Interviewer: The target is a fluoroacetyl-CoA thioesterase from Planctomycetaceae: MQDQQPRIGAQHSISFQVESSQAITFSQEAEISVLSTPSLIWFLEQAALQFLQPWLDEKSISVGTHVDVEHLAPTPVGATVNCTAQLIFHDGPVYRFKVEAYAGDEKIAKGLHSRRIIQTSQLVRRLQALETKSRK

The starting nanobody is: QVQLVESGGGLVQPRGSLRLSCAASGFTSPIQFMSWYRQAPGKEREMVSTISMEENSINYSDSVKGRFTISRDNAKNTVYLHMNSLKPEDTAVYYCNAYDGLRTPWGQGTQVTVSS

Numbering runs sequentially along each chain, with no antibody scheme. How does the nanobody sit?

Designer: All structures and binding changes here come from computer predictions of each variant's interface, not from measurement. CDR2 lies along the target's strand from His12 to Ser15, also reaching its Gln17, Glu19 and Gln22 and its helical Trp42 and Phe43. The nanobody's Phe33, Tyr37, Asn97 and Tyr99 meet the target's helical stretch from Leu49 to Pro54, while Leu102 in CDR3 rests on the target's Thr120. This design is our baseline until another outranks it.

Interviewer: What does serine 57 to asparagine do in CDR2?

Designer: It ranks far worse. Ser57 sits against the target's Ile14 and Phe43. A larger amide may be awkward there in this arrangement, but the variant has no reliable placement to inspect.

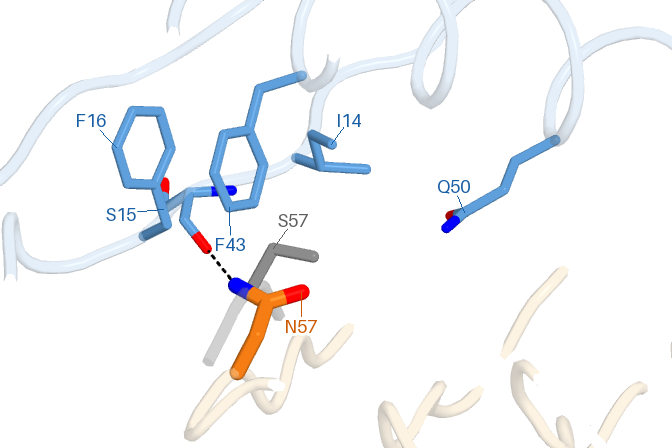
Serine 57 to asparagine near the target's Ile14 and Phe43, with the old side chain gray, the new one orange and target residues blue. Dashes in these pictures mark polar contacts in a single prediction; the description keeps to bonds found in a majority of the models.

Interviewer: And that substitution together with leucine 102 to lysine?

Designer: It scores far below the baseline, again without a dependable pose. Lysine puts a charge where leucine touches the target's Thr120, but the substitution at 57 does badly alone, so lysine's share is unknown.

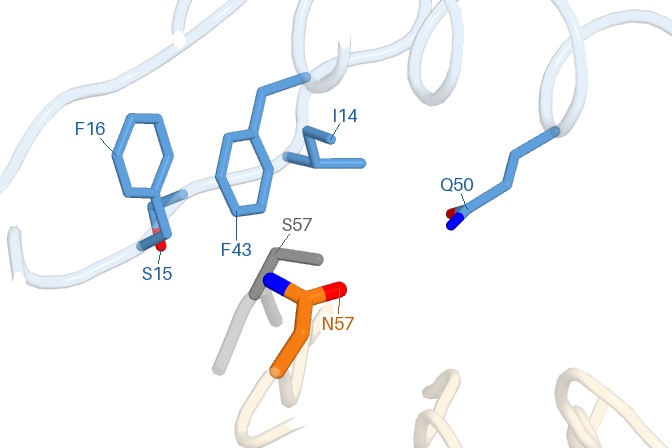
Serine 57 to asparagine beside the target's Ile14, Ser15 and Phe43.

Interviewer: What about phenylalanine 33 to tyrosine, in CDR1?

Designer: That is a much poorer predicted binder. Phe33 lies against the target's Leu49, Gln50 and Gln53. The added hydroxyl may lack room or a hydrogen-bond partner, though the complex is too uncertain to tell.

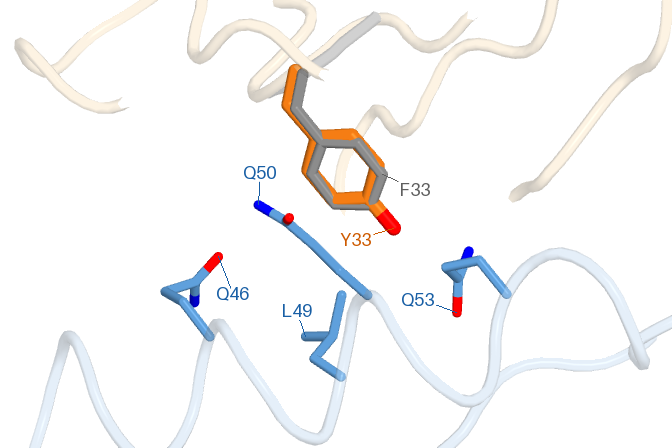
Phenylalanine 33 to tyrosine by the target's Leu49, Gln50 and Gln53.

Interviewer: Suppose we combine glutamate 55 to asparagine, serine 57 to asparagine and threonine 104 to asparagine.

Designer: The design ranks worse. Glu55 hydrogen-bonds to the target's Trp42 and leans on Trp42 and Phe43, whereas Asn55 holds nothing steadily. Asn57 keeps contact with Phe43 and bonds to the target's Ser15 backbone. Position 104, which only brushed the target's Glu58, now bonds to its Gln53. But the nanobody's Asn56 loses its bonds to Gln17 and Gln22, and its Ile58 loses backbone pairing with Ser15. Those losses seem to outweigh the gains.

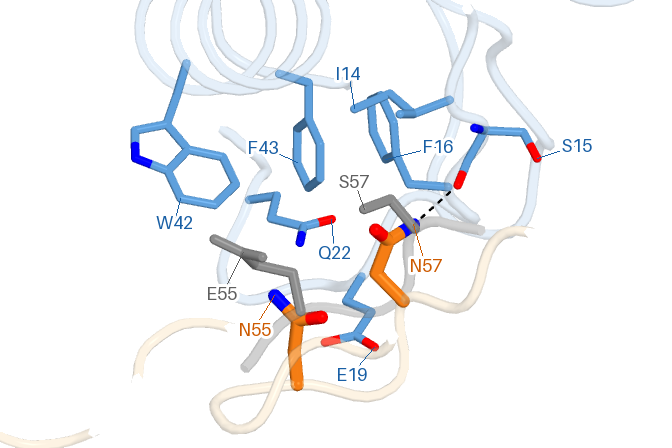
Serine 57 to asparagine and glutamate 55 to asparagine near the target's Ser15, Trp42 and Phe43.

Interviewer: How about glutamate 55 to asparagine, leucine 102 to lysine and threonine 104 to asparagine?

Designer: They are expected to reduce affinity sharply. They alter the residues touching the target's Trp42 and Thr120 at once, and no trustworthy pose emerges to separate their effects.

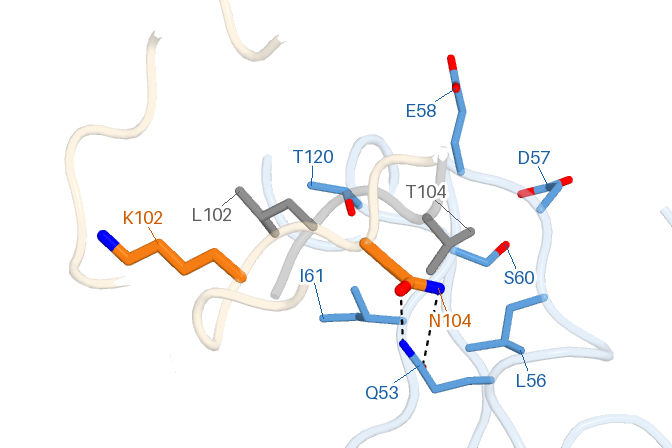
Threonine 104 to asparagine and leucine 102 to lysine near the target's Gln53, Glu58 and Thr120.

Interviewer: And glutamate 55 to asparagine, asparagine 56 to glycine and threonine 104 to asparagine?

Designer: That scores far below the baseline, with its placement unresolved. Glycine has no side chain to supply Asn56's hydrogen bonds around the target's Gln17, Glu19 and Gln22, which may contribute.

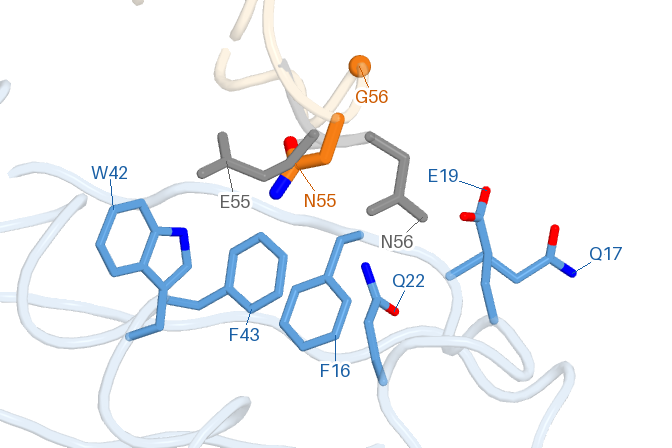
Asparagine 56 to glycine and glutamate 55 to asparagine, laid onto the baseline pose by the target's Glu19, Gln22 and Trp42.

Interviewer: What happens with isoleucine 58 to serine?

Designer: It ranks far worse, and the pose becomes uncertain. Ile58 pairs with the target's Ser15 through backbone atoms, which serine also has, so the contacts don't explain this. Perhaps the branched side chain helps keep the strand extended.

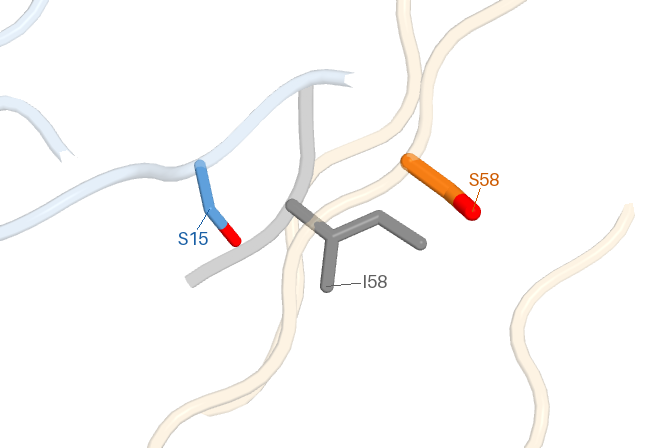
Isoleucine 58 to serine opposite the target's Ser15.

Interviewer: Take isoleucine 58 to threonine, asparagine 59 to tyrosine and threonine 104 to phenylalanine.

Designer: The result is a much poorer predicted binder that finds no clear seat. Asn59 touches the target's His12 and bonds to its Ser13 backbone. A bulky ring there could disturb the neighbouring strand pairing, but any of the substitutions could be responsible.

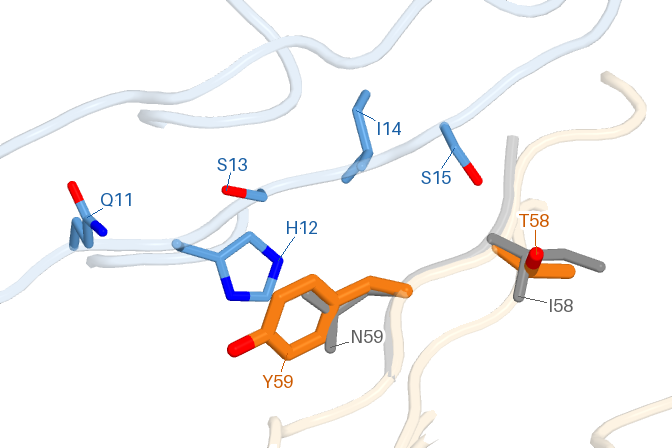
Asparagine 59 to tyrosine and isoleucine 58 to threonine, laid onto the baseline pose along the target's His12, Ser13 and Ser15.

Interviewer: What of asparagine 56 to lysine with asparagine 97 to tyrosine?

Designer: The pair is expected to reduce affinity greatly. Lysine could in principle pair with the target's Glu19, but no credible pose shows it. Both original amides make hydrogen bonds, Asn97 to the target's Gln53, that longer side chains may not reproduce.

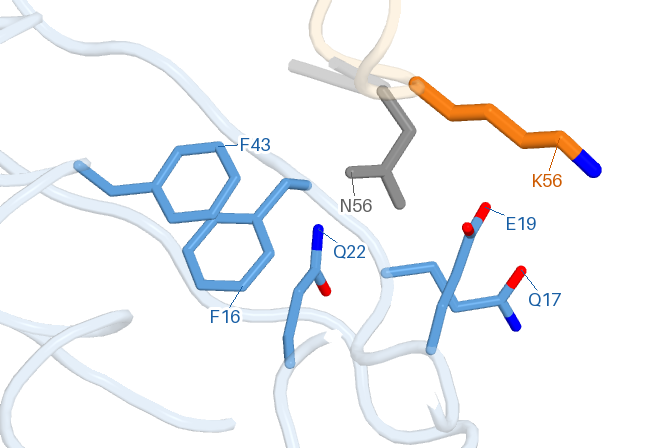
Asparagine 56 to lysine near the target's Gln17, Glu19 and Gln22.

Interviewer: And phenylalanine 33 to serine, asparagine 59 to serine and asparagine 97 to tyrosine?

Designer: Far below the baseline is where that scores. It removes the ring lying on the target's Leu49 and changes the partners of its Ser13 and Gln53. With the docking unsettled, I can't apportion the loss.

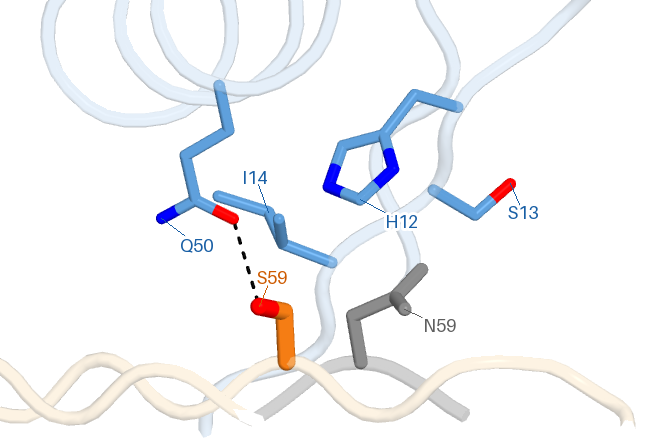
Asparagine 59 to serine beside the target's His12, Ser13 and Ile14.

Interviewer: How does asparagine 56 to leucine fare with threonine 104 to aspartate?

Designer: It ranks far worse. Leucine's side chain cannot hydrogen-bond to the target's Glu19 or Gln22, and aspartate brings negative charge near its Glu58. Both are guesses, since the new contacts can't be read reliably.

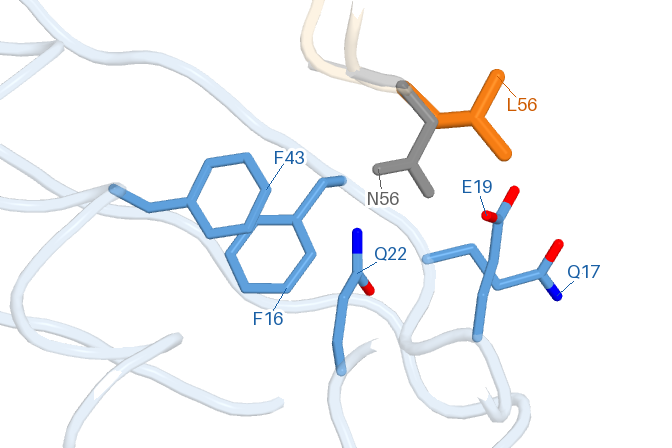
Asparagine 56 to leucine, laid onto the baseline pose near the target's Gln17, Glu19 and Gln22.

Interviewer: What about asparagine 59 to histidine, tyrosine 99 to methionine and threonine 104 to serine?

Designer: That is a much poorer predicted binder. The residues meeting the target's His12 and Ser13, and its Leu49 and Gln53, change together, and no convincing arrangement reveals which matters.

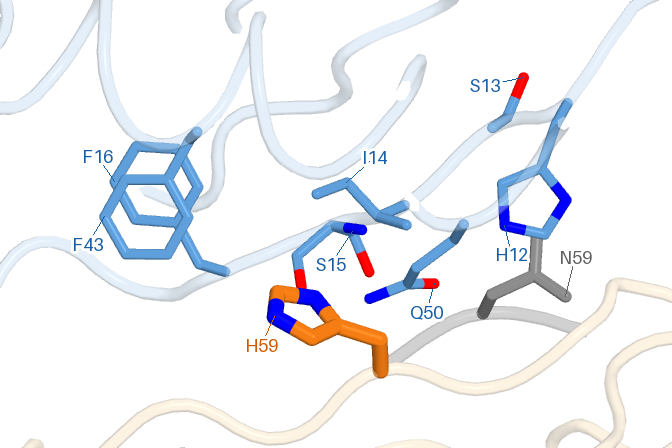
Asparagine 59 to histidine near the target's His12, Ser13 and Ile14.

Interviewer: And asparagine 59 to isoleucine, tyrosine 99 to asparagine and glycine 101 to asparagine?

Designer: This design ranks better, and the nanobody shifts on the target. Position 59 leaves His12 and Ser13 to nestle against the target's Ile14 and Phe43, a hydrophobic patch that should suit isoleucine. Asn99 gives up tyrosine's packing and only grazes the target, as does Asn101.

In the framework, Tyr37 gains hydrogen bonds to the target's Gln50, and Met47 reaches its His12. Meanwhile Phe33 lets go of Gln50 and Gln53, and Glu55 comes off Trp42. No substitution can take sole credit, and all three enter the baseline.

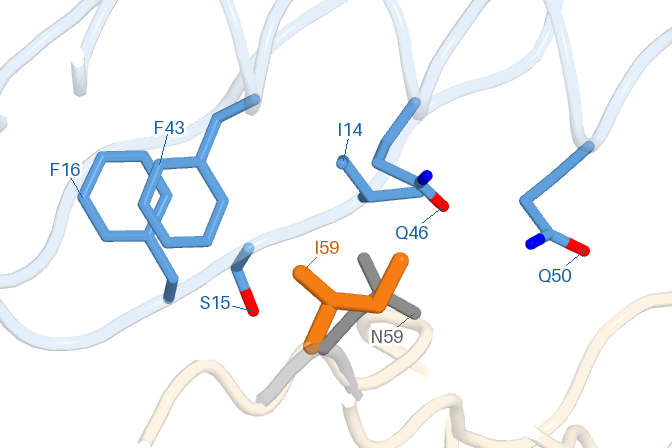
Asparagine 59 to isoleucine, with the old binder laid onto the new pose by the target's Ile14 and Phe43.

Interviewer: On that baseline, what does phenylalanine 33 to tyrosine do?

Designer: It scores far below, with no secure pose. Phe33 now packs only on the target's Leu49, so its nonpolar ring appears preferable to a hydroxylated one in either arrangement.

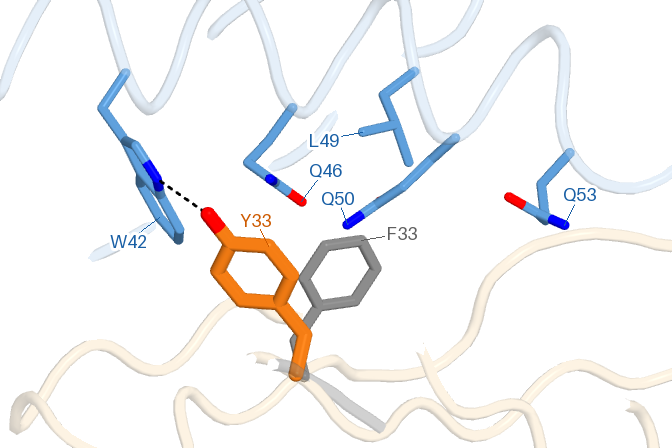
Phenylalanine 33 to tyrosine near the target's Gln46, Leu49 and Gln50.

Interviewer: What about serine 35 to lysine with arginine 103 to serine?

Designer: They are expected to reduce affinity markedly. Ser35 hydrogen-bonds to the target's Gln50, while Arg103 merely skims its Glu58, Ser60 and Ile61. Lysine may crowd the serine's site, though the placement is doubtful and neither substitution is isolated.

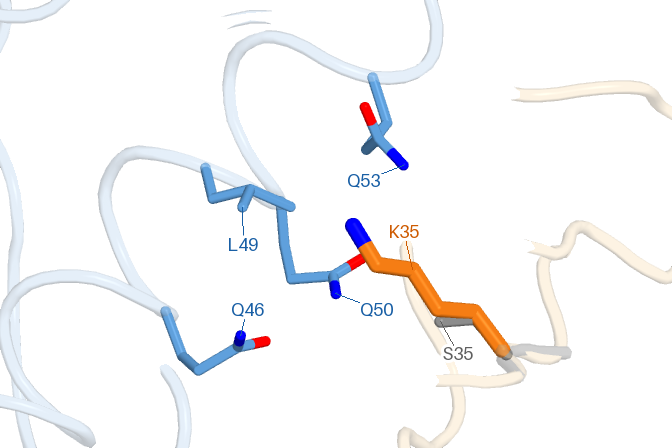
Serine 35 to lysine, laid onto the baseline pose by the target's Gln50 and Gln53.

Interviewer: And serine 35 to glutamate alone?

Designer: It ranks far worse, without a usable pose. Since designs with either charge here do badly, I infer that the spot facing the target's Gln50 suits a short, neutral side chain.

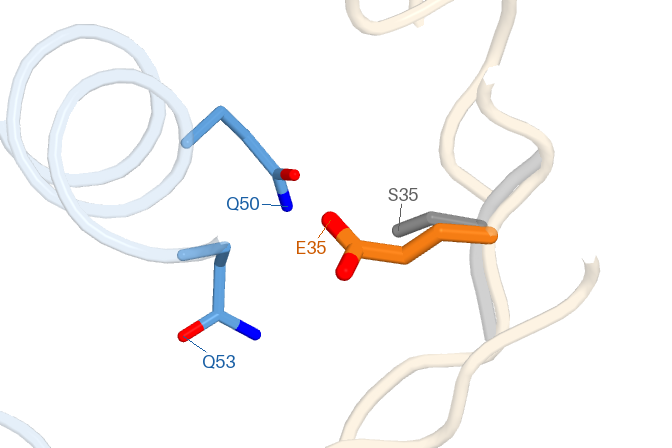
Serine 35 to glutamate, laid onto the baseline pose beside the target's Gln50 and Gln53.

Interviewer: What happens with asparagine 101 to glycine, restoring the starting residue?

Designer: That is a better predicted binder and becomes the baseline. Position 101 hardly touches the target either way, but its neighbours rearrange. Leu102 settles on the target's Leu123 and Val124. Thr104 trades backbone pairing with the target's Glu58 for a hydrogen bond to its Gln53, while Asn97 loses its own bond to Gln53. Glycine's flexibility probably lets CDR3 fit better, suggesting that the earlier gain came from position 59, 99 or both.

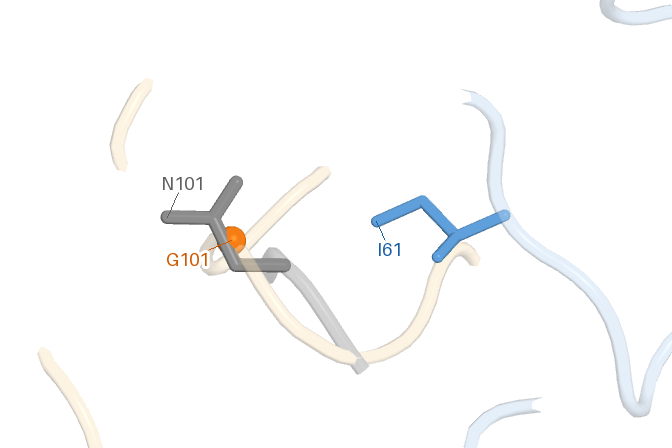
Asparagine 101 to glycine near the target's Ile61.

Interviewer: And glutamate 55 to asparagine with serine 57 to asparagine?

Designer: The pair scores above the baseline and is kept. Glu55 no longer has a steady contact to lose, and Asn55 makes none. Asn57 retains serine's current packing on the target's Trp42 and Phe43 and adds a hydrogen bond to its Gln22, as the backbone of the nanobody's Asn56 releases that residue. Both substitutions appeared in poorer designs earlier, so their value seems to depend on the shifted pose.

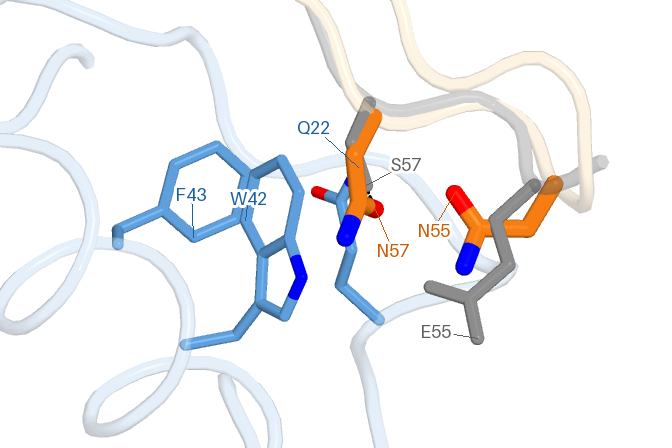
Serine 57 to asparagine and glutamate 55 to asparagine by the target's Gln22, Trp42 and Phe43.

Interviewer: Which design is best overall?

Designer: That last one. It ranks far better than the start, has a confidently modelled interface and carries Asn55, Asn57, Ile59 and Asn99: QVQLVESGGGLVQPRGSLRLSCAASGFTSPIQFMSWYRQAPGKEREMVSTISMENNNIIYSDSVKGRFTISRDNAKNTVYLHMNSLKPEDTAVYYCNANDGLRTPWGQGTQVTVSS

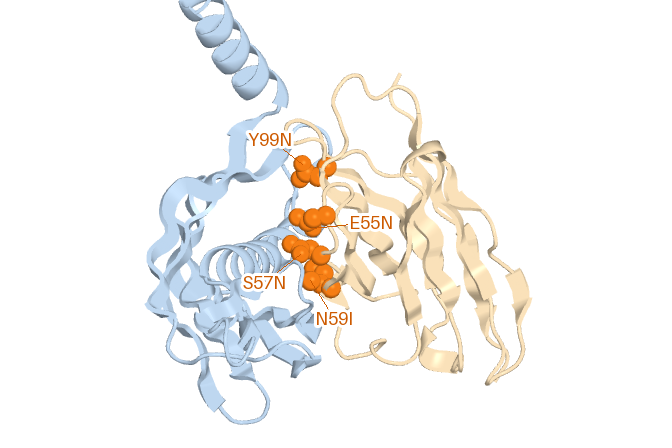
The whole final complex, with the target pale blue, the binder pale orange and side chains that differ from the start as orange spheres.

Interviewer: So what does this target want from a binder?

Designer: The predictions favor nonpolar packing bordered by neutral hydrogen-bonding groups. The nanobody's Ile59 covers the target's Ile14 and Phe43, Phe33 covers Leu49, and Leu102 covers Leu123 and Val124, apparently helped by glycine at 101. Its Asn57 lies on Trp42 and Phe43 while bonding to Gln22.

Hydroxyls from the nanobody's Ser35, Tyr37 and Thr50 engage the target's Gln50, and Thr104 engages Gln53, against which Asn97 and Trp106 also pack. The framework contributes further, with Met47 on the target's His12, Ile14 and Gln50, Tyr60 pairing with its Ser15 backbone, and Asp62 bonding to its Ser15 and Asn82.

The predictions disfavor tyrosine at 33, long charged residues at 35, asparagine at 101 and, in the starting pose, serine at 58. They favor asparagine at 57 only in the shifted pose, and alongside asparagine at 55.